# Mutating a nanobody against the UPF0291 protein BN818_00916

The nanobody covered a surface with two parts on BN818_00916, a UPF0291 protein from Bacillota. One part was helical, with aliphatic and aromatic side chains among polar ones, and the other was a short strand with its flanking loops. All structures and binding outcomes described here were computed, and none was measured.

Target sequence: MEKEKINRINELAKKKKSQGLTEAEQAEQNRLRQEYISEFKASLTGQLDNMVIEKPDGTKINVKNLKKKNN

Starting nanobody: QVQLQESGGGLVAAGGSLRLSCAASGNTSSIGNMGWYRQAPGKERELVASITIGGTKLYADSVKGRFTISRDNAKNTVYLAMASLKPEDTAVYYCAAGYKVALDDDLPVFPHAHYWGQGTQVTVSS

Predicted starting complex, target first:
Amino acid sequence: MEKEKINRINELAKKKKSQGLTEAEQAEQNRLRQEYISEFKASLTGQLDNMVIEKPDGTKINVKNLKKKNN
Amino acid sequence: QVQLQESGGGLVAAGGSLRLSCAASGNTSSIGNMGWYRQAPGKERELVASITIGGTKLYADSVKGRFTISRDNAKNTVYLAMASLKPEDTAVYYCAAGYKVALDDDLPVFPHAHYWGQGTQVTVSS
């Protein structure tokens, strides 16, 4: 994902905390975040099925189960 | 501009241990997730482990239980503790980092590493 799109994701997150987002801005943020996660999954080639995320509290999430968030 | 510098590679007998370090310098405030990749001769580069600023971790299945990733955010340094090393762990290990990205959850993902170290050789003799 291009640096411009990453900057836009972060800009919208900052605006959301300070002012809130319009409906269009929220849809844009959701789309860009889903694009980022999809690009990451695509980059893993044959590793995806076996990779597990480990949170500091001990919670485990399989990477193949990462899902896009719908409004 | 960010520079990543790896250290700690070398030659070790099978069953042995090594600890890799990677220090970031420059505009380190832009760094989000950090991680380690490796590339063995004749193989594609593969993700070994990654970690968020918040400490959420991701491991490749081939190293789970043997390798531990950690980071010191104050020093902008990521570590890879490697134990129970096998000859198949022989590779060049690369430190990698991505830009900060505000996602809904604390995910240790970066589809493209934006910064790379020069690599450090790890050789495990049988």

Residues are numbered sequentially along each chain, without an antibody numbering scheme. In the starting model, the binder's CDR3 lay across the target's helices around I6, N10, R33, Y36 and F40, while CDR2 ran beside the target strand from M51 to K55. Each variant was made from the best design so far, called the template, and compared with it.

## Variant 1: L107G

Binder L107 in CDR3, which rested against target I37 and L66, was changed to glycine. The variant was predicted to bind worse, and the starting design remained the template.

The model could not place this variant reliably, so its contacts were unknown. Glycine removes a hydrophobic side chain and loosens the backbone, and either effect could have contributed.

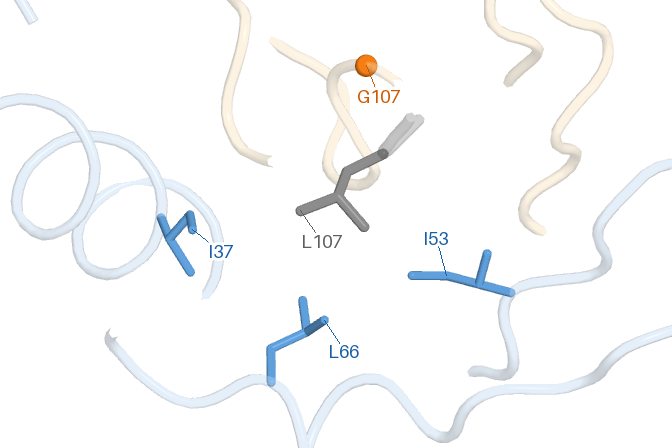
L107G, with the variant laid onto the earlier design's pose, showing the old side chain in gray, the new residue in orange and target I37, I53 and L66 in blue. The close-ups each come from a single predicted structure, whose polar contacts are dashed; the text follows the consensus of the predictions, so the two can differ.

## Variant 2: L58D and V101P

Binder L58 in CDR2 lay against target F40, M51, V52 and I53, and V101 in CDR3 met target I6, I9 and Y36. With aspartate and proline in their places, the nanobody was expected to be a far weaker binder. Neither mutation was kept.

No dependable pose emerged. Burying a charge among hydrophobic residues is usually costly, and proline restricts a loop's shape, but the two effects could not be separated.

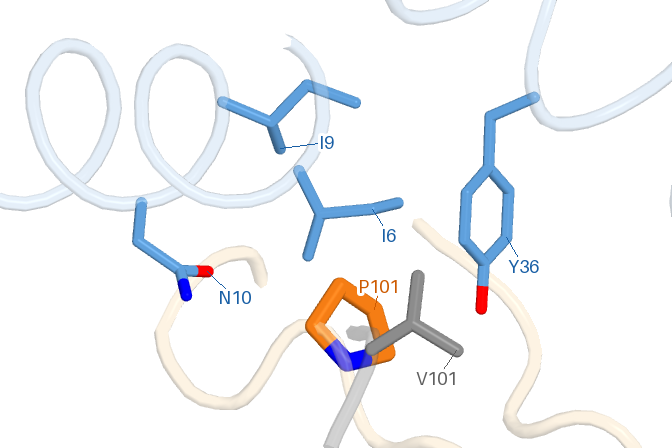
V101P shown with target I6, I9, N10 and Y36.

## Variant 3: G55Q and V109I

Binder G55 in CDR2, which only grazed target E54 and P56, became glutamine. V109 in CDR3, which sat against target Y36 and F40 with a backbone hydrogen bond to Y36, became isoleucine. The modelled interface improved, and this variant became the template.

I109 kept the valine's contacts and also reached target I37, while Q55 stayed at the margin. The extra methyl group may have filled hydrophobic space beside the helix, although neither mutation was tested alone.

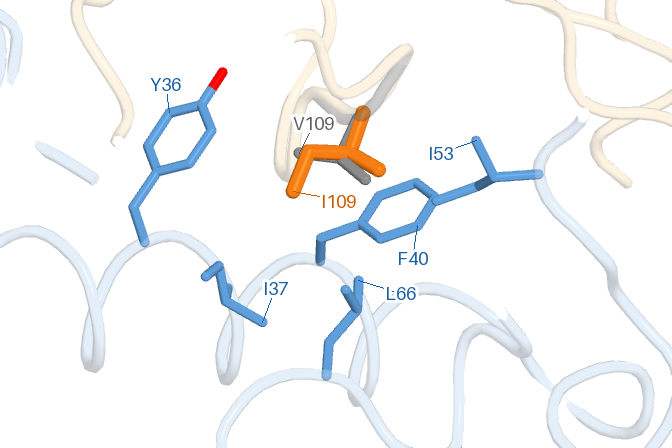
V109I shown with target Y36, I37, F40, I53 and L66.

## Variant 4: K57N and D106G

Binder K57 in CDR2, whose backbone hydrogen-bonded to that of target E54, became asparagine. D106 in CDR3, in faint contact with target K55, became glycine. The pair was expected to hurt greatly and was dropped.

The pose was too uncertain to read. Asparagine suits an extended strand less well than lysine, and glycine could have made CDR3 more mobile, but both explanations remained conjecture.

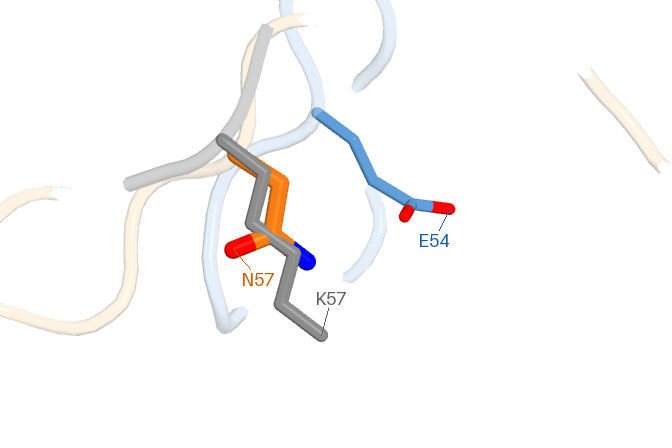
K57N shown with target E54.

## Variant 5: Y59K

Binder Y59 in CDR2, which in this template brushed target M51, V52 and E54, was replaced by lysine. Predicted binding was essentially unchanged, so the template stayed.

K59 formed a salt bridge with target E54 and a backbone hydrogen bond with V52, and the backbone of binder D61 bonded to that of target N50. Binder L58 lost contact with V52. The new polar bonds may have done little more than repay the cost of removing water from them.

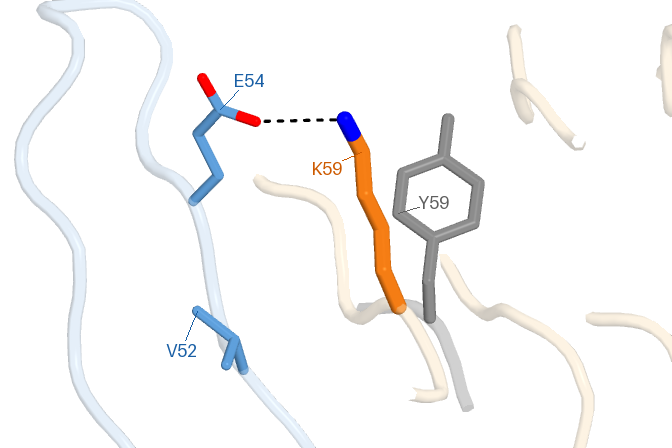
Y59K shown with target V52 and E54.

## Variant 6: P108L

Leucine replaced binder P108, a CDR3 residue that leaned on target I53. The modelled interface deteriorated, and proline was retained.

L108 left I53 and only skimmed target Y36. Elsewhere, binder L103, I109 and F110 gained contacts with target I9, I53 and F40 respectively, while binder L58 lost F40 and V52, and binder D104 no longer lay against R33. Such scattered changes suggested that the proline helped set the loop's shape and the way the nanobody sat.

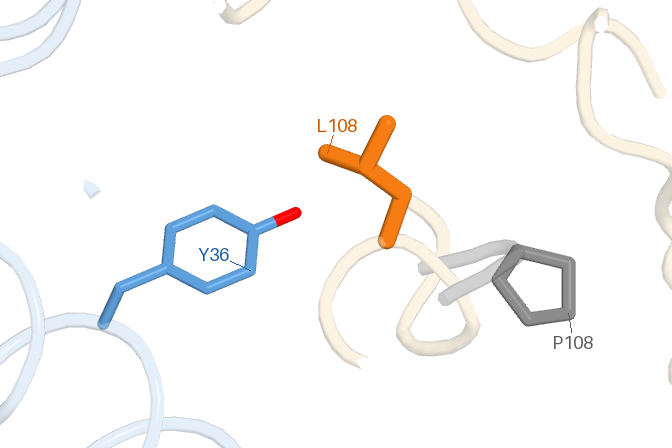
P108L, with the old binder laid onto the new pose, shown with target Y36.

## Variant 7: G98A

Binder G98, near the start of CDR3, had no persistent contact with the target and was changed to alanine. The variant was predicted to bind better and became the template.

A98 made no persistent contact either, and binder I109 lost its backbone hydrogen bond to target Y36, so the contacts did not explain the gain. Alanine may have steadied the base of the loop.

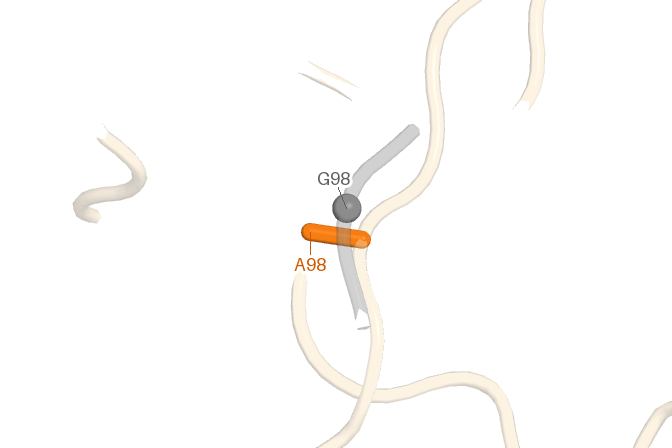
G98A, with no target residue close enough to be drawn.

## Variant 8: Q55R and L103F

Binder Q55, at the fringe of target E54 and P56, became arginine, and L103 in CDR3, set against target R33 and Y36, became phenylalanine. The result was expected to be a weaker binder and was not carried forward.

R55 remained peripheral and formed no salt bridge with E54. F103 added target I37 to the leucine's contacts, but binder D105 lost its salt bridge to target K55 and binder L107 lost target L66. The larger ring may have displaced the neighbouring stretch of loop, though the arginine could also have mattered.

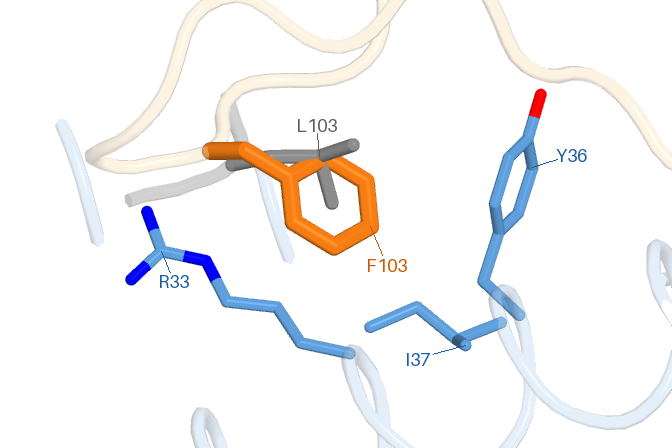
L103F shown with target R33, Y36 and I37.

## Variant 9: Y59K and D105E

Binder Y59, now lying against target E54, became lysine, and D105 in CDR3, salt-bridged to target K55, became glutamate. Together the mutations were expected to help, and both entered the template.

K59 again bonded to the backbone of target V52 and paired with the charge of E54, while E105 kept only a glancing contact with K55. Binder D61 and P111 gained backbone hydrogen bonds to target N50 and S43 respectively, and binder L58 lost V52. Since Y59K alone had been neutral, the gain may have depended on D105E, on the A98 now present, or on the combination.

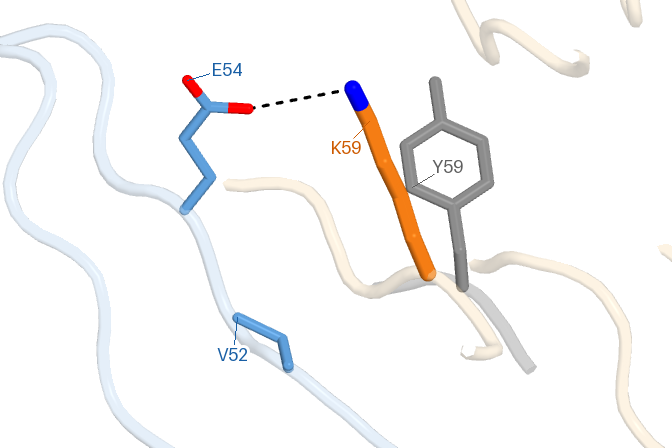
Y59K shown with target V52 and E54.

## Variant 10: T28I

Binder T28 in CDR1, which had no lasting contact with the target, was changed to isoleucine. The variant was predicted to bind about as well as the template and was not adopted.

I28 also stayed off the interface, which probably explained the indifference. The hydrogen bond from binder P111 to target S43 disappeared without evident cost.

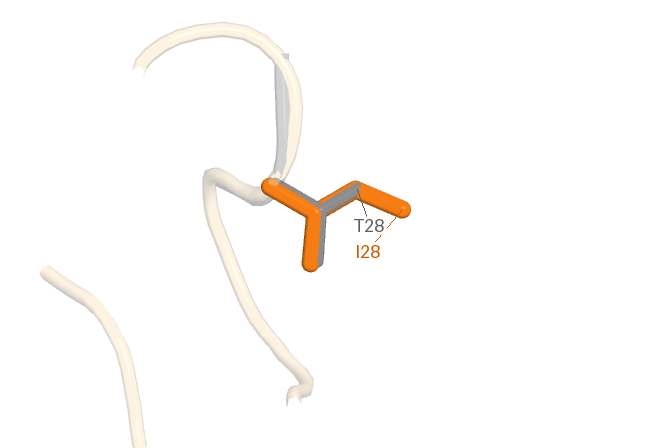
T28I, with no target residue near enough to be drawn.

## Variant 11: L107F

Phenylalanine replaced binder L107, which in this template touched target L66. The mutation was expected to hurt, and leucine stayed.

F107 still met L66, binder L58 regained target V52, and binder E105 formed a salt bridge with target K55, so the contacts offered no clear cause. Because glycine had also fared worse here, the site seemed to prefer leucine's size and shape.

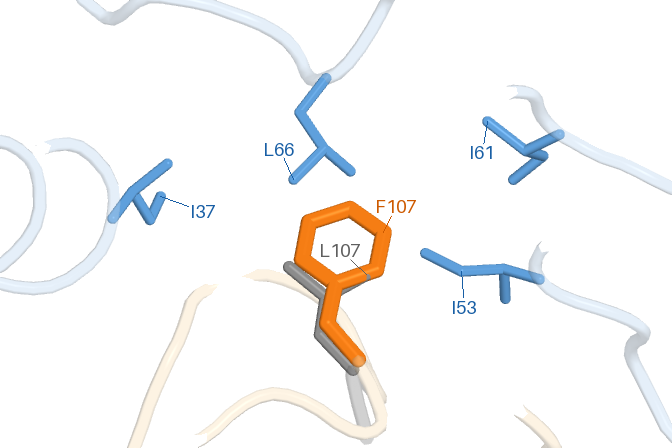
L107F shown with target I37, I53, I61 and L66.

## Variant 12: L58I and L103I

Binder L58 sat among target F40, M51 and I53, and binder L103 lay against target R33 and Y36. Both became isoleucine. The modelled interface deteriorated sharply, leaving the template unchanged.

I58 lost F40 and I103 lost R33. Binder framework residue L47 also parted from F40, and binder K59 lost its bonds to target V52 and E54. Isoleucine is similarly hydrophobic but branches nearer the backbone, so shape was the likely problem at one or both sites.

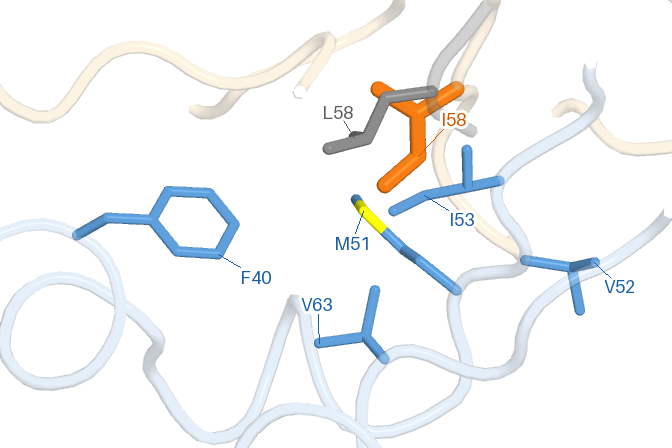
L58I shown with target F40, M51, V52, I53 and V63.

## Variant 13: Y99Q and P111M

In CDR3, binder Y99, which covered target K3 and I6, became glutamine. P111, which nestled against target Y36, E39 and F40 and hydrogen-bonded through its backbone to S43, became methionine. The variant was predicted to bind far worse and was set aside.

Q99 kept I6 and hydrogen-bonded to target N7 but lost K3. M111 kept the proline's neighbours without the S43 bond. Binder L47 and L58 both lost target F40, and binder L107 lost target L66, suggesting that one or both mutations had disturbed hydrophobic contacts across the interface.

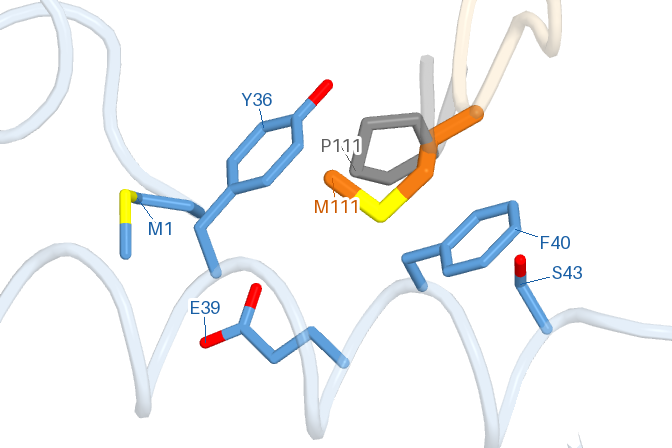
P111M shown with target M1, Y36, E39, F40 and S43.

## Variant 14: K100Y and H112L

Binder K100, whose backbone hydrogen-bonded to target N10, became tyrosine, and H112, which touched target M1, became leucine. With these CDR3 mutations the nanobody was expected to be a weaker binder, and neither was kept.

Y100 preserved the hydrogen bond and also lay against N10. L112 had no stable contact with the target, and binder P111 lost its bond to target S43. Losses at this end of the loop may have outweighed the added contact.

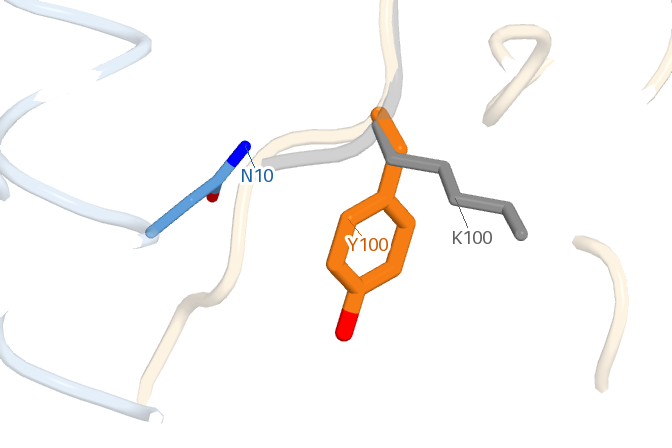
K100Y shown with target N10.

## Variant 15: Y99R

Arginine replaced binder Y99, the ring lying on target K3 and I6. The variant was predicted to bind worse, so tyrosine was retained.

R99 gave up those contacts and placed its positive charge near that of K3. Lost packing and charge repulsion were the likely causes. Binder P111 also lost its S43 bond, and gains between binder L47 and target L44 and between binder E105 and target K55 did not compensate.

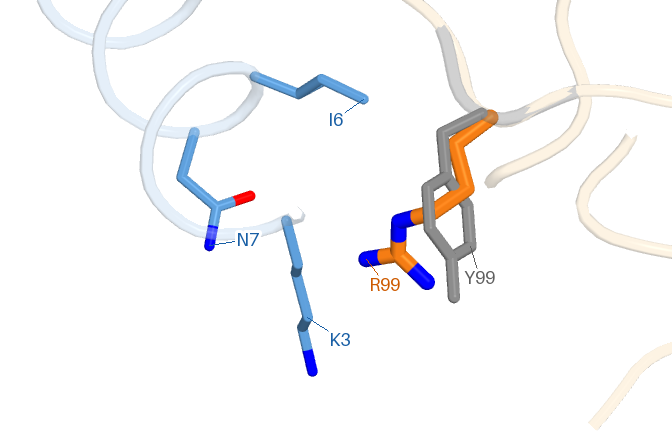
Y99R shown with target K3, I6 and N7.

## Variant 16: L58I and L103Y

Binder L58, in contact with target F40, M51 and I53, became isoleucine, while L103, beside target R33 and Y36, became tyrosine. The combination was expected to hurt severely and was discarded.

I58 again missed F40, and Y103 kept R33 but lost Y36. Binder A102 lost its backbone hydrogen bond to R33 and binder L107 lost target L66, although binder L47 gained target L44. The repeated loss of F40 cast suspicion on L58I, but the bulky tyrosine could equally have unsettled CDR3.

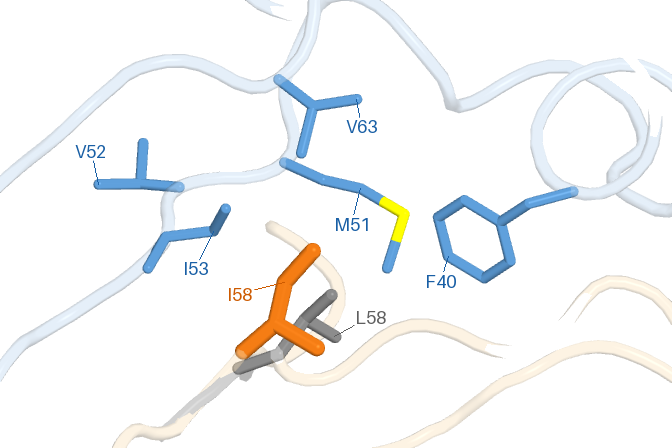
L58I shown with target F40, M51, V52, I53 and V63.

## Variant 17: K59R and L103A

Binder K59, bonded to the backbone of target V52 and salt-bridged to E54, became arginine. L103, against target R33 and Y36, became alanine. The nanobody was expected to be a much weaker binder, and the template stood.

R59 kept the backbone bond and lay against V52 but lost the salt bridge. A103 made no lasting target contact. Binder A102 and P111 lost their hydrogen bonds to target R33 and S43, while binder I109 regained its bond to Y36. Both the shortened side chain and the missing charge pair were plausible causes.

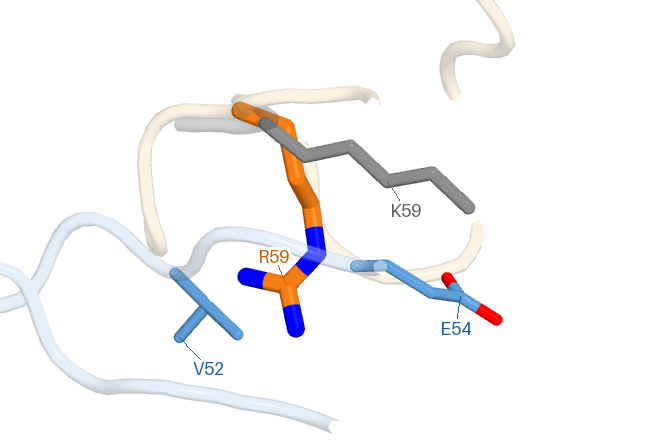
K59R shown with target V52 and E54.

## The resulting design

The best design was variant 9, which carried G55Q, Y59K, G98A, D105E and V109I. It was predicted to bind far better than the starting nanobody, with moderate confidence in the modelled interface.

Final nanobody: QVQLQESGGGLVAAGGSLRLSCAASGNTSSIGNMGWYRQAPGKERELVASITIGQTKLKADSVKGRFTISRDNAKNTVYLAMASLKPEDTAVYYCAAAYKVALDEDLPIFPHAHYWGQGTQVTVSS

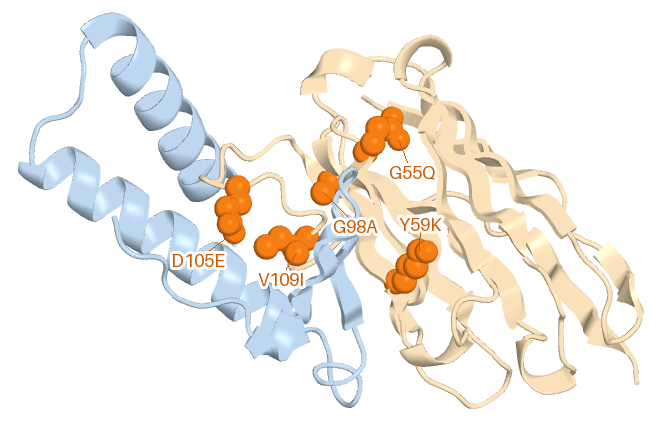
The whole final complex, with the target in pale blue, the binder in pale orange and the side chains that differ from the start as orange spheres.

## What this target wants from a binder

The predictions favored closely fitted hydrophobic side chains over target Y36, I37, F40, M51, I53 and L66. Binder L47, L58, V101, L103, L107 and I109 supplied them, along with P108 and P111. Single mutations supported leucine at 107, proline at 108 and tyrosine at 99, where the uncharged ring covered target K3 and I6. Every variant that altered L58 or L103 was predicted to bind worse, though each carried a second mutation.

Around this core, the favored design hydrogen-bonded the backbones of binder K57, K59 and D61 to those of target E54, V52 and N50, with lysine at 59 also pairing with the charge of E54. The backbone of binder K100 bonded to target N10, and that of A102 to N10 and R33. Alanine was preferred to glycine at binder position 98 despite making no lasting contact.

The predictions argued against a positive charge at binder position 99, new glycines in CDR3, and exchanging the interface leucines for smaller, charged, aromatic or differently branched residues. An added salt bridge or hydrogen bond did not reliably improve predicted binding, so preserving the hydrophobic fit and the shape of CDR3 appeared to matter more.